# Changes to an antibody Fv against a bacterial plasmid stabilization system protein

The target is a bacterial plasmid stabilization system protein.

Target sequence: MIVEFRKSFEKDLSKIKDETILQRIQKVIEEVENAENIGELSNIKKLKTDGDYYRIRVGDYRIGLKISDNIFVFIRALPRKDIYRYFP

Starting Fv, numbered sequentially along each chain: VH: QVQLVQSGAEVKKPGASVKVSCKASGYTSTRDKVNWVRQAPGQGLEWMGEISRIKPKTYYDEKFQGRVTMTRDTSISTAYMELSRLRSDDTAVYYCARSFRSGRKYEEYWGQGTTVTVSS VL: DIQMTQSPSFLSASVGDRVTITCRASQSISSWLAWYQQKPEKAPKRLIYKASTLDSGVPSRFSGSGSGTEFTLTISSLQPEDFATYYCQQTWLAPYTFGQGTKLEIK

Predicted structure:
Amino acid sequence: MIVEFRKSFEKDLSKIKDETILQRIQKVIEEVENAENIGELSNIKKLKTDGDYYRIRVGDYRIGLKISDNIFVFIRALPRKDIYRYFP
Amino acid sequence: QVQLVQSGAEVKKPGASVKVSCKASGYTSTRDKVNWVRQAPGQGLEWMGEISRIKPKTYYDEKFQGRVTMTRDTSISTAYMELSRLRSDDTAVYYCARSFRSGRKYEEYWGQGTTVTVSS
Amino acid sequence: DIQMTQSPSFLSASVGDRVTITCRASQSISSWLAWYQQKPEKAPKRLIYKASTLDSGVPSRFSGSGSGTEFTLTISSLQPEDFATYYCQQTWLAPYTFGQGTKLEIK
């Protein structure tokens, strides 16, 4: 799958100090790139909002993304307590 | 076709620094990972560090923390590894490896290696 | 740090043989393991990533399997060009440690 990153995602990553979480987020991105379809991804869930918004769980963090056409757009990387307040 | 060309062999004295370059051609992605791996004479492979794809974040093996700096200049498709306060046991071949997504495959290419000799 | 242990350290085999090299991680690395081939005075070449995915241009006689802590590289019918040193590398958590290597020699 093709991936893209919004500046908000990159900004969120710059605030994360836990090196283990950052490495695991990198692994998630690689998993998405290698997947042929969304069913191959673990810990992903579609949000109940309008649009094709999803989240992926990474420890205490959540990655917010939009899936459109053949592109996974990574939008946010936030603690689980914050993801549903600020994403989508 | 993709090629990684590293800077030439270097001879250094203990206490000096070395900066090895790794220039890519044949692709233009700024989202590749860059890994540095060294191999002392007759020894196995030793991972030194990585420049991440997503954030300009570097990860170093503790063994090199404080002595190594890995950077890149995307405008010229070149990555750098600088190792300071060299010791004789830093004598090795230093490799860069760069990996990126190409179609459905995750591809990885290696430079030819740069021999660094540290002798008194 | 995650330690990677290869077995055997040396392997002597004939052309046409089936060979198996194993790699054990000191803790689970899921499927984040790569296999490399290195010939004398050459850069390493990745054969397999993510435990079982063959790199572009790698012959189909090479295959990888395993997950968690135990992994294998198999060469189904050894060819003259396969005599080399083989390394596993965990790619789960930095530092991305290599195994000590397995030298495959002609019998």

Every structure and binding outcome described here is predicted by computation rather than measured.

## Step 1: heavy-chain R to Y at position 101

Heavy-chain R101, in CDR-H3, lies against target E33 and hydrogen-bonds to its backbone and to N34. With tyrosine here, the variant underperforms the starting design in silico, so the start remains the current lead. The variant cannot be placed reliably on the target, leaving the cause unclear.

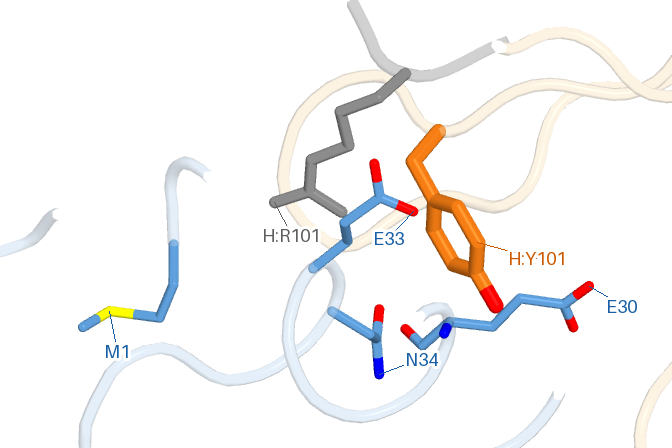
Heavy-chain R to Y at position 101, with the old side chain gray, the new one orange, and target M1, E30, E33 and N34 blue. Each close-up shows one of several predicted models, with close polar atoms joined by dashes; the discussion ignores those that don't recur across predictions.

## Step 2: heavy-chain R to F at position 101 and Y to L at position 106

Both changes fall in CDR-H3, where R101 hydrogen-bonds to target E33 and N34, and Y106 grazes these and E30. The pair is predicted to bind worse and is dropped. No dependable complex emerges. Removing polar groups beside a polar surface may hurt, but neither change can be singled out.

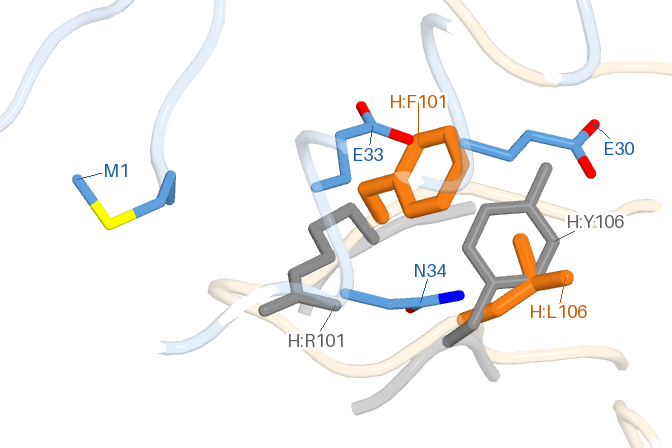
Heavy-chain R to F at position 101 and Y to L at position 106, overlaid on the earlier pose, with target M1, E30, E33 and N34.

## Step 3: heavy-chain K to P at position 55

Heavy-chain K55, in CDR-H2, has no lasting contact with the target. The proline variant outperforms the start in silico and becomes the current lead.

Proline rests against target L22 and Q26. Its compact, nonpolar ring probably suits this helical surface and may stiffen the loop. Its neighbors adjust: heavy-chain I54 trades target L13 for F5, K57 packs against target E19, and S52 and R53 lose their bonds to target Q26 and E33.

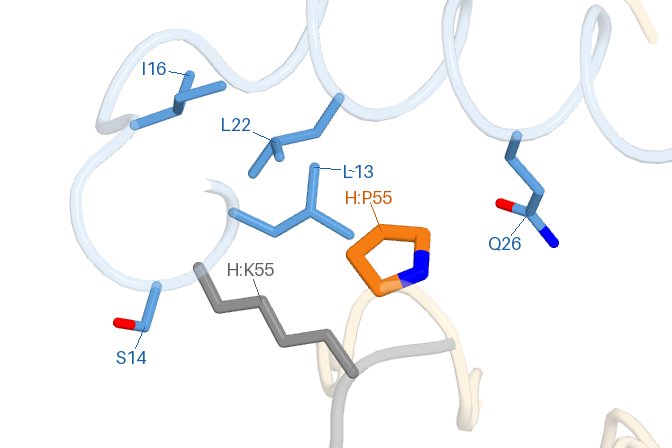
Heavy-chain K to P at position 55, with target L13, L22 and Q26.

## Step 4: heavy-chain I to F at position 54 and R to Q at position 104

In the current lead, I54 of CDR-H2 touches target F5 and E10, while R104 of CDR-H3 forms a salt bridge with target E36. The variant is predicted to bind about equally well and is not kept.

Phenylalanine additionally reaches target F9 and L13, and its backbone bonds to Q26, whereas glutamine only brushes N34. Extra packing may offset the lost salt bridge, though these effects are not separated.

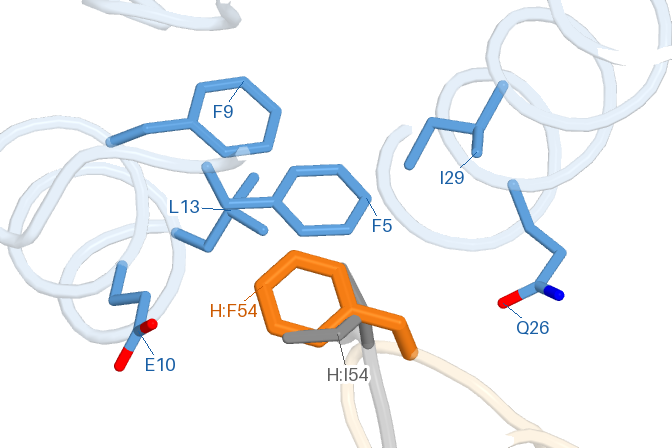
Heavy-chain I to F at position 54, with target F5, F9, E10, L13 and Q26.

## Step 5: heavy-chain P to L at position 55 and Y to R at position 106

Heavy-chain P55 sits against target L22 and Q26, and heavy-chain Y106 now leans on target E30 and hydrogen-bonds to E33. Replacing both underperforms in silico, so the current lead stands.

Leucine contacts target L13 and L22, and arginine pairs with E30. These contacts look reasonable and do not explain the result. The cost might lie in a looser loop, or in the packing that heavy-chain R31 and K57 lose.

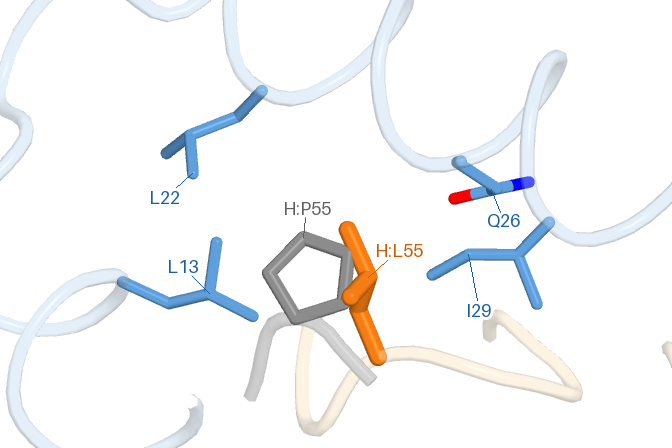
Heavy-chain P to L at position 55, with target L13, L22, Q26 and I29.

## Step 6: heavy-chain R to Y at position 101

This change returns with heavy-chain P55 in place and R101 still bonded to target E33 and N34. It roughly matches the current lead in silico and is not adopted. Tyrosine packs against target E33 and N34 and hydrogen-bonds to the E30 backbone, plausibly replacing what arginine supplies. The contrast with step 1 suggests that its effect depends on the surrounding sequence.

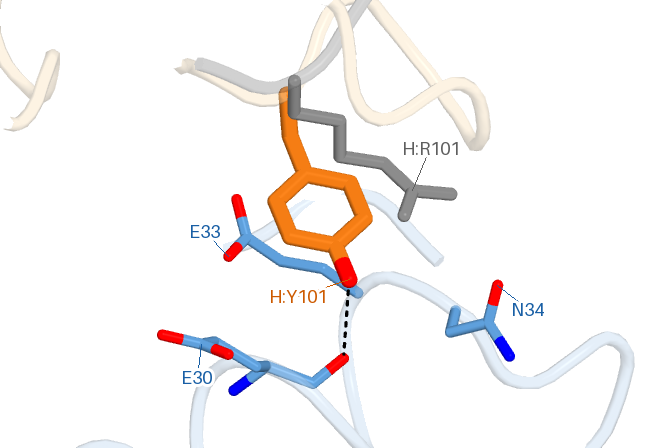
Heavy-chain R to Y at position 101, with target E30, E33 and N34.

## Step 7: heavy-chain R to F at position 31

Heavy-chain R31, in CDR-H1, touches target F5 and forms a salt bridge with E33. Predicted binding is essentially unchanged with phenylalanine, and arginine stays. The ring finds no stable partner, while heavy-chain I54 picks up target F9. The contacts of arginine therefore seem dispensable or easily compensated.

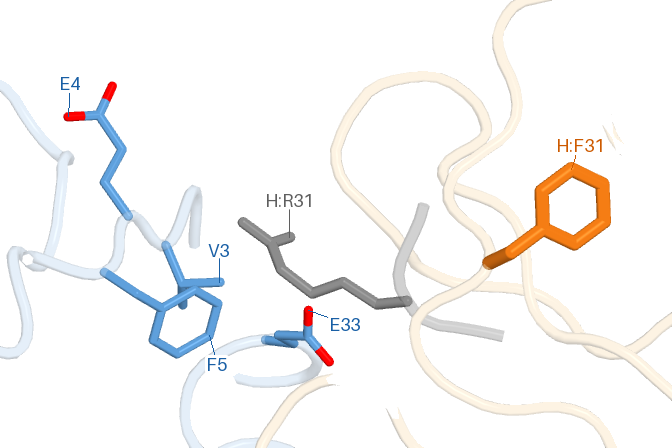
Heavy-chain R to F at position 31, with target V3, E4, F5 and E33.

## Step 8: heavy-chain I to N at position 54

Asparagine replaces the isoleucine lying against target F5 and E10. This variant is predicted to bind far worse and is discarded. Its placement is too uncertain to reveal contacts, but a polar amide is probably a poor match for the largely hydrophobic patch around target F5.

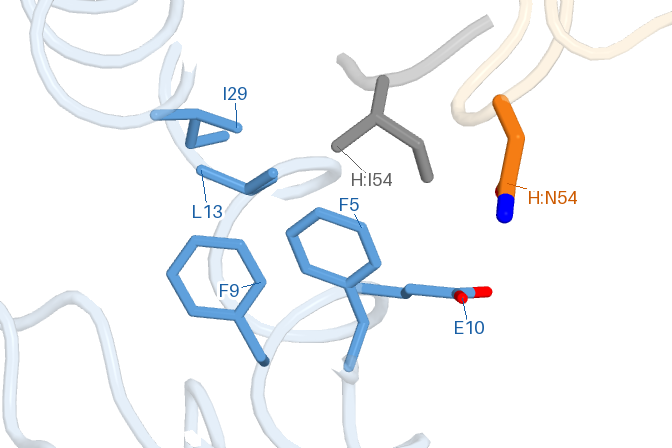
Heavy-chain I to N at position 54, overlaid on the earlier pose, with target F5, F9, E10, L13 and I29.

## Step 9: heavy-chain I to T at position 54

Threonine is branched like isoleucine, which touches target F5 and E10, but is smaller and carries a hydroxyl. It underperforms in silico, so isoleucine remains. The new side chain keeps target F5 and loses E10, suggesting that this site rewards nonpolar bulk.

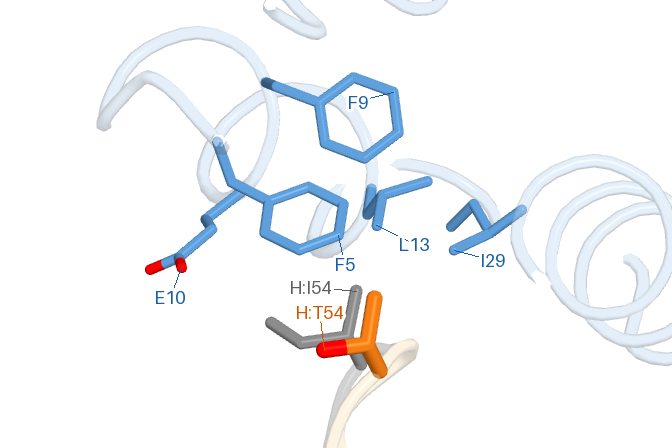
Heavy-chain I to T at position 54, with target F5, F9, E10, L13 and I29.

## Step 10: heavy-chain I to H at position 54 and R to L at position 101

These changes affect both the packing against target F5 and E10 and the hydrogen bonds to E33 and N34. The variant underperforms by a wide margin in silico and is set aside. It has no trustworthy docked structure. Histidine's polarity would fit the pattern at heavy-chain position 54, but leucine, whose side chain cannot hydrogen-bond, may share the blame.

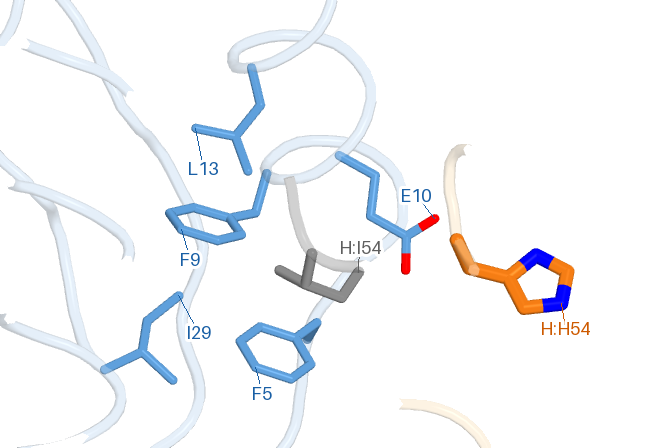
Heavy-chain I to H at position 54, overlaid on the earlier pose, with target F5, F9, E10, L13 and I29.

## Step 11: heavy-chain R to W at position 104

Heavy-chain R104 lies along E36, in a target loop, and pairs with its charge. With tryptophan, the Fv is predicted to bind worse, and the change is dropped. The large ring makes no persistent contact, so bulk apparently cannot replace the salt bridge.

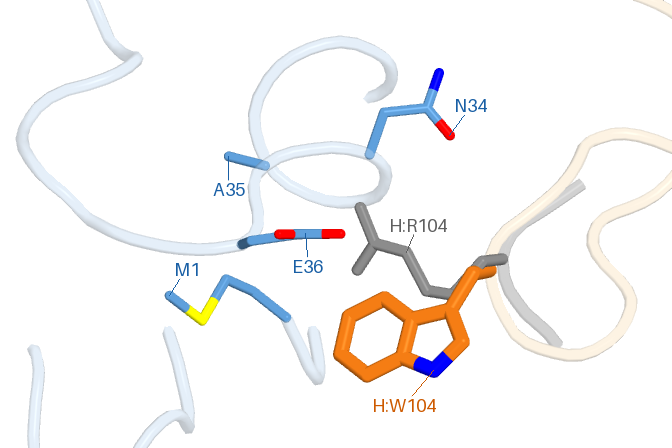
Heavy-chain R to W at position 104, with target M1, N34, A35 and E36.

## Step 12: heavy-chain R to H at position 104

Histidine now replaces the arginine paired with target E36. It is predicted to bind far worse, leaving the current lead intact. Shorter and mostly uncharged, histidine fails to engage the target. Heavy-chain K57 also stops packing against target E19, and light-chain Y96 loses its bond to K27. The missing salt bridge likely matters, although the contacts do not explain the size of the drop.

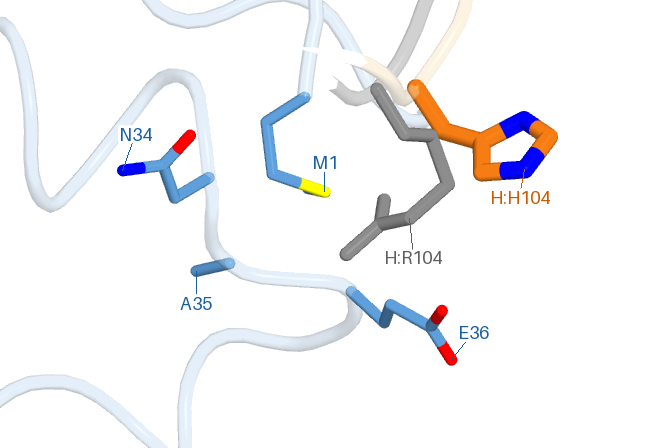
Heavy-chain R to H at position 104, with target M1, N34, A35 and E36.

## Step 13: heavy-chain K to H at position 33

Heavy-chain K33, in CDR-H1, forms a salt bridge with target E30. Histidine performs about the same in silico and is not carried forward. It hydrogen-bonds to target E30 and rests against Q26, which suggests that a full positive charge is optional here.

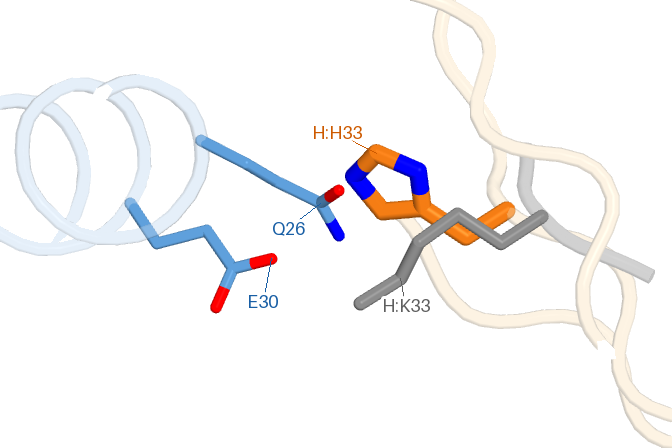
Heavy-chain K to H at position 33, with target Q26 and E30.

## Step 14: light-chain L to Q at position 93

Light-chain L93, in CDR-L3, only skims target T20 and Q23. Glutamine leaves predicted binding about level, so leucine stays. The new residue likewise just grazes target Q23, perhaps too lightly for its polarity to matter.

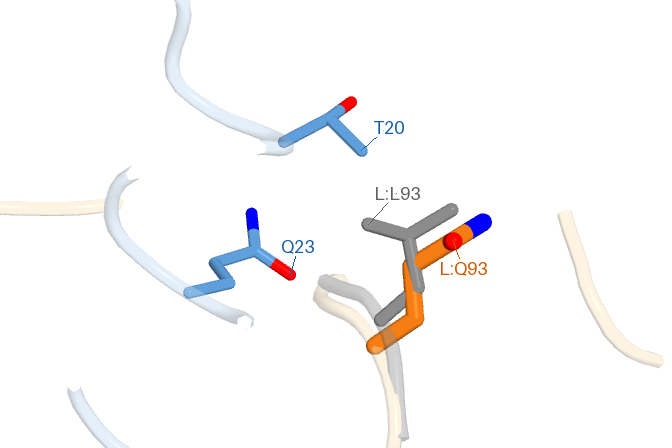
Light-chain L to Q at position 93, with target T20 and Q23.

## Step 15: light-chain Y to K at position 96

Light-chain Y96, also in CDR-L3, hydrogen-bonds to target Q23 and K27. The lysine variant is predicted to bind better and becomes the current lead, retaining heavy-chain P55.

The tyrosine's bonds disappear, and both the new lysine and heavy-chain K33 sit near target K27, where like charges should repel. Light-chain L93 settles against target Q23, but it does so in unimproved variants too. The contacts leave this gain unexplained.

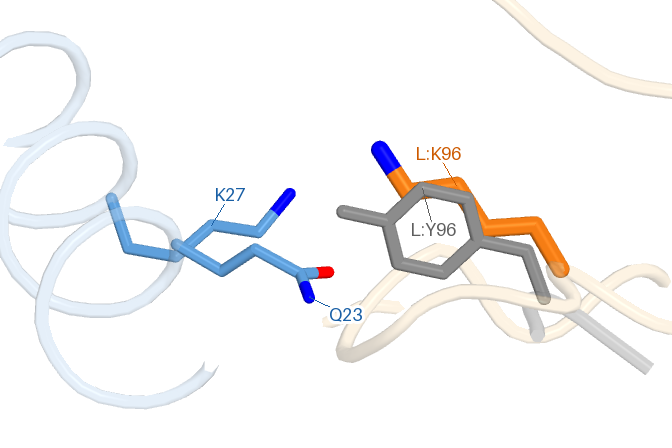
Light-chain Y to K at position 96, with target Q23 and K27.

## Step 16: heavy-chain Y to R at position 59 and light-chain L to T at position 93

Heavy-chain Y59, in CDR-H2, covers target E19 and Q23, and light-chain L93 also presses on Q23. Together the replacements underperform in silico, and neither is kept.

Arginine forms a salt bridge with target E19 and a hydrogen bond with Q26, while threonine bonds to Q23. New polar bonds must repay the cost of shedding water, and here they may not make up for the lost packing.

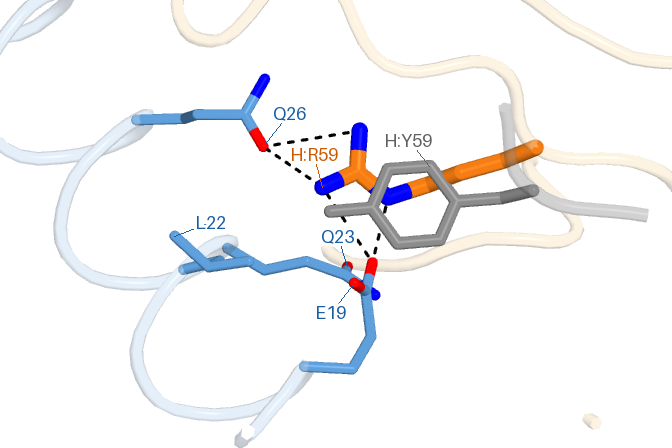
Heavy-chain Y to R at position 59, with target E19, L22, Q23 and Q26.

## Step 17: light-chain A to G at position 94

Light-chain A94 hydrogen-bonds to target Q23 through its backbone. Glycine is predicted to bind far worse, so alanine is retained. No reliable arrangement of the complex appears. Glycine could make the same bond, but its flexibility may unsettle the CDR-L3 shape that presents it.

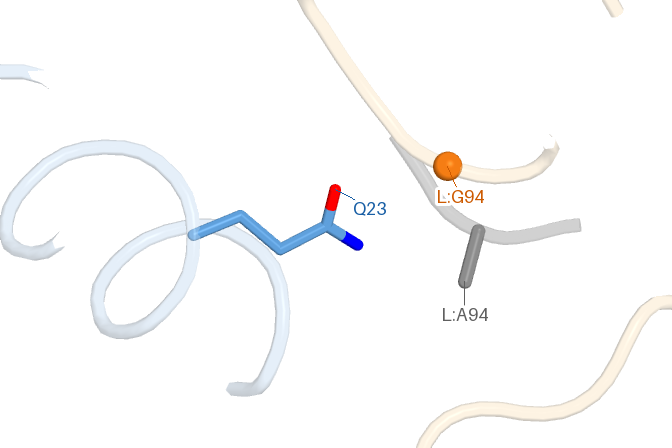
Light-chain A to G at position 94, with target Q23.

## Step 18: heavy-chain K to N at position 33 and R to Y at position 101

Heavy-chain K33 pairs with target E30 but lies near the positive K27, while heavy-chain R101 bonds to target E33 and N34. The combination outperforms the current lead in silico and replaces it.

Asparagine makes no sustained contact, and tyrosine lies across target E30 and E33 while hydrogen-bonding to N34. Removing a positive charge near target K27 may ease repulsion as the ring adds packing. Tyrosine alone brings no gain in earlier backgrounds and asparagine is never tested alone, so the credit belongs to the pair.

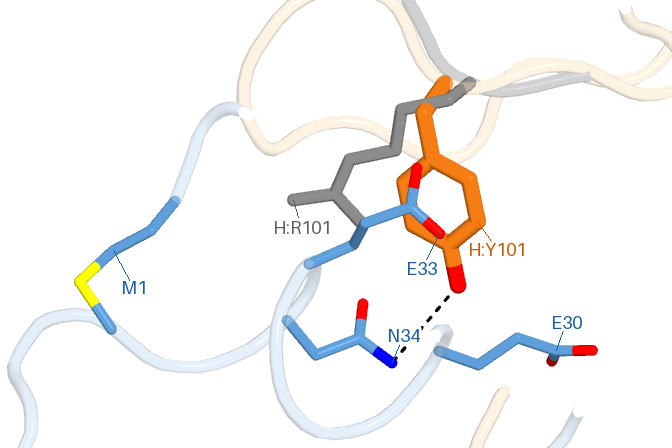
Heavy-chain R to Y at position 101, with target M1, E30, E33 and N34.

## The resulting design

The best design carries heavy-chain N33, P55 and Y101 and light-chain K96. It is predicted to bind far better than the start, with moderate confidence in the modelled interface.

Final sequence: VH: QVQLVQSGAEVKKPGASVKVSCKASGYTSTRDNVNWVRQAPGQGLEWMGEISRIPPKTYYDEKFQGRVTMTRDTSISTAYMELSRLRSDDTAVYYCARSFYSGRKYEEYWGQGTTVTVSS VL: DIQMTQSPSFLSASVGDRVTITCRASQSISSWLAWYQQKPEKAPKRLIYKASTLDSGVPSRFSGSGSGTEFTLTISSLQPEDFATYYCQQTWLAPKTFGQGTKLEIK

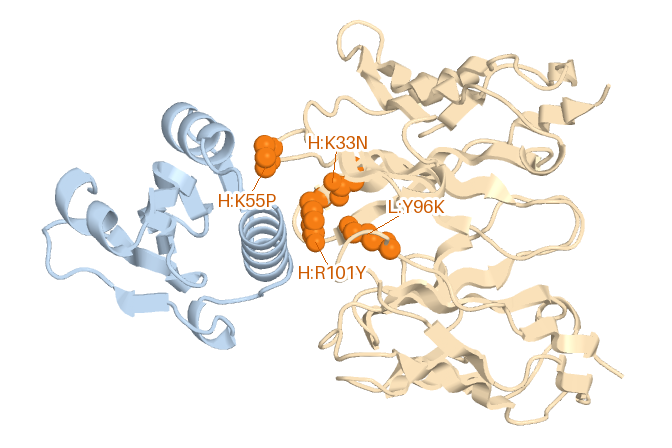
The whole final complex, with the target pale blue, the binder pale orange and side chains that differ from the start as orange spheres.

## What this target wants from a binder

In CDR-H2, the predictions favor a sizable hydrophobic side chain at heavy-chain position 54, facing target F5 and L13, and proline at 55 against target L22. Heavy-chain K57 supplies a positive charge for target E19, and Y59 an aromatic ring for E19 and Q23.

Toward the acidic end of the target helix, they favor arginine at heavy-chain position 104 for target E36. Heavy-chain position 101 appears to suit a residue that both packs and hydrogen-bonds, with tyrosine doing best alongside neutral N33.

On the light chain, the aromatic W32 and W92 lie against target K27 and K50 pairs with target E31, though none of these is varied. The predictions favor alanine at light-chain position 94 and, for unclear reasons, lysine at 96.

They argue against polar residues at heavy-chain position 54, tryptophan or histidine at heavy-chain 104, glycine at light-chain 94, and jointly exchanging the packing around target Q23 for polar bonds.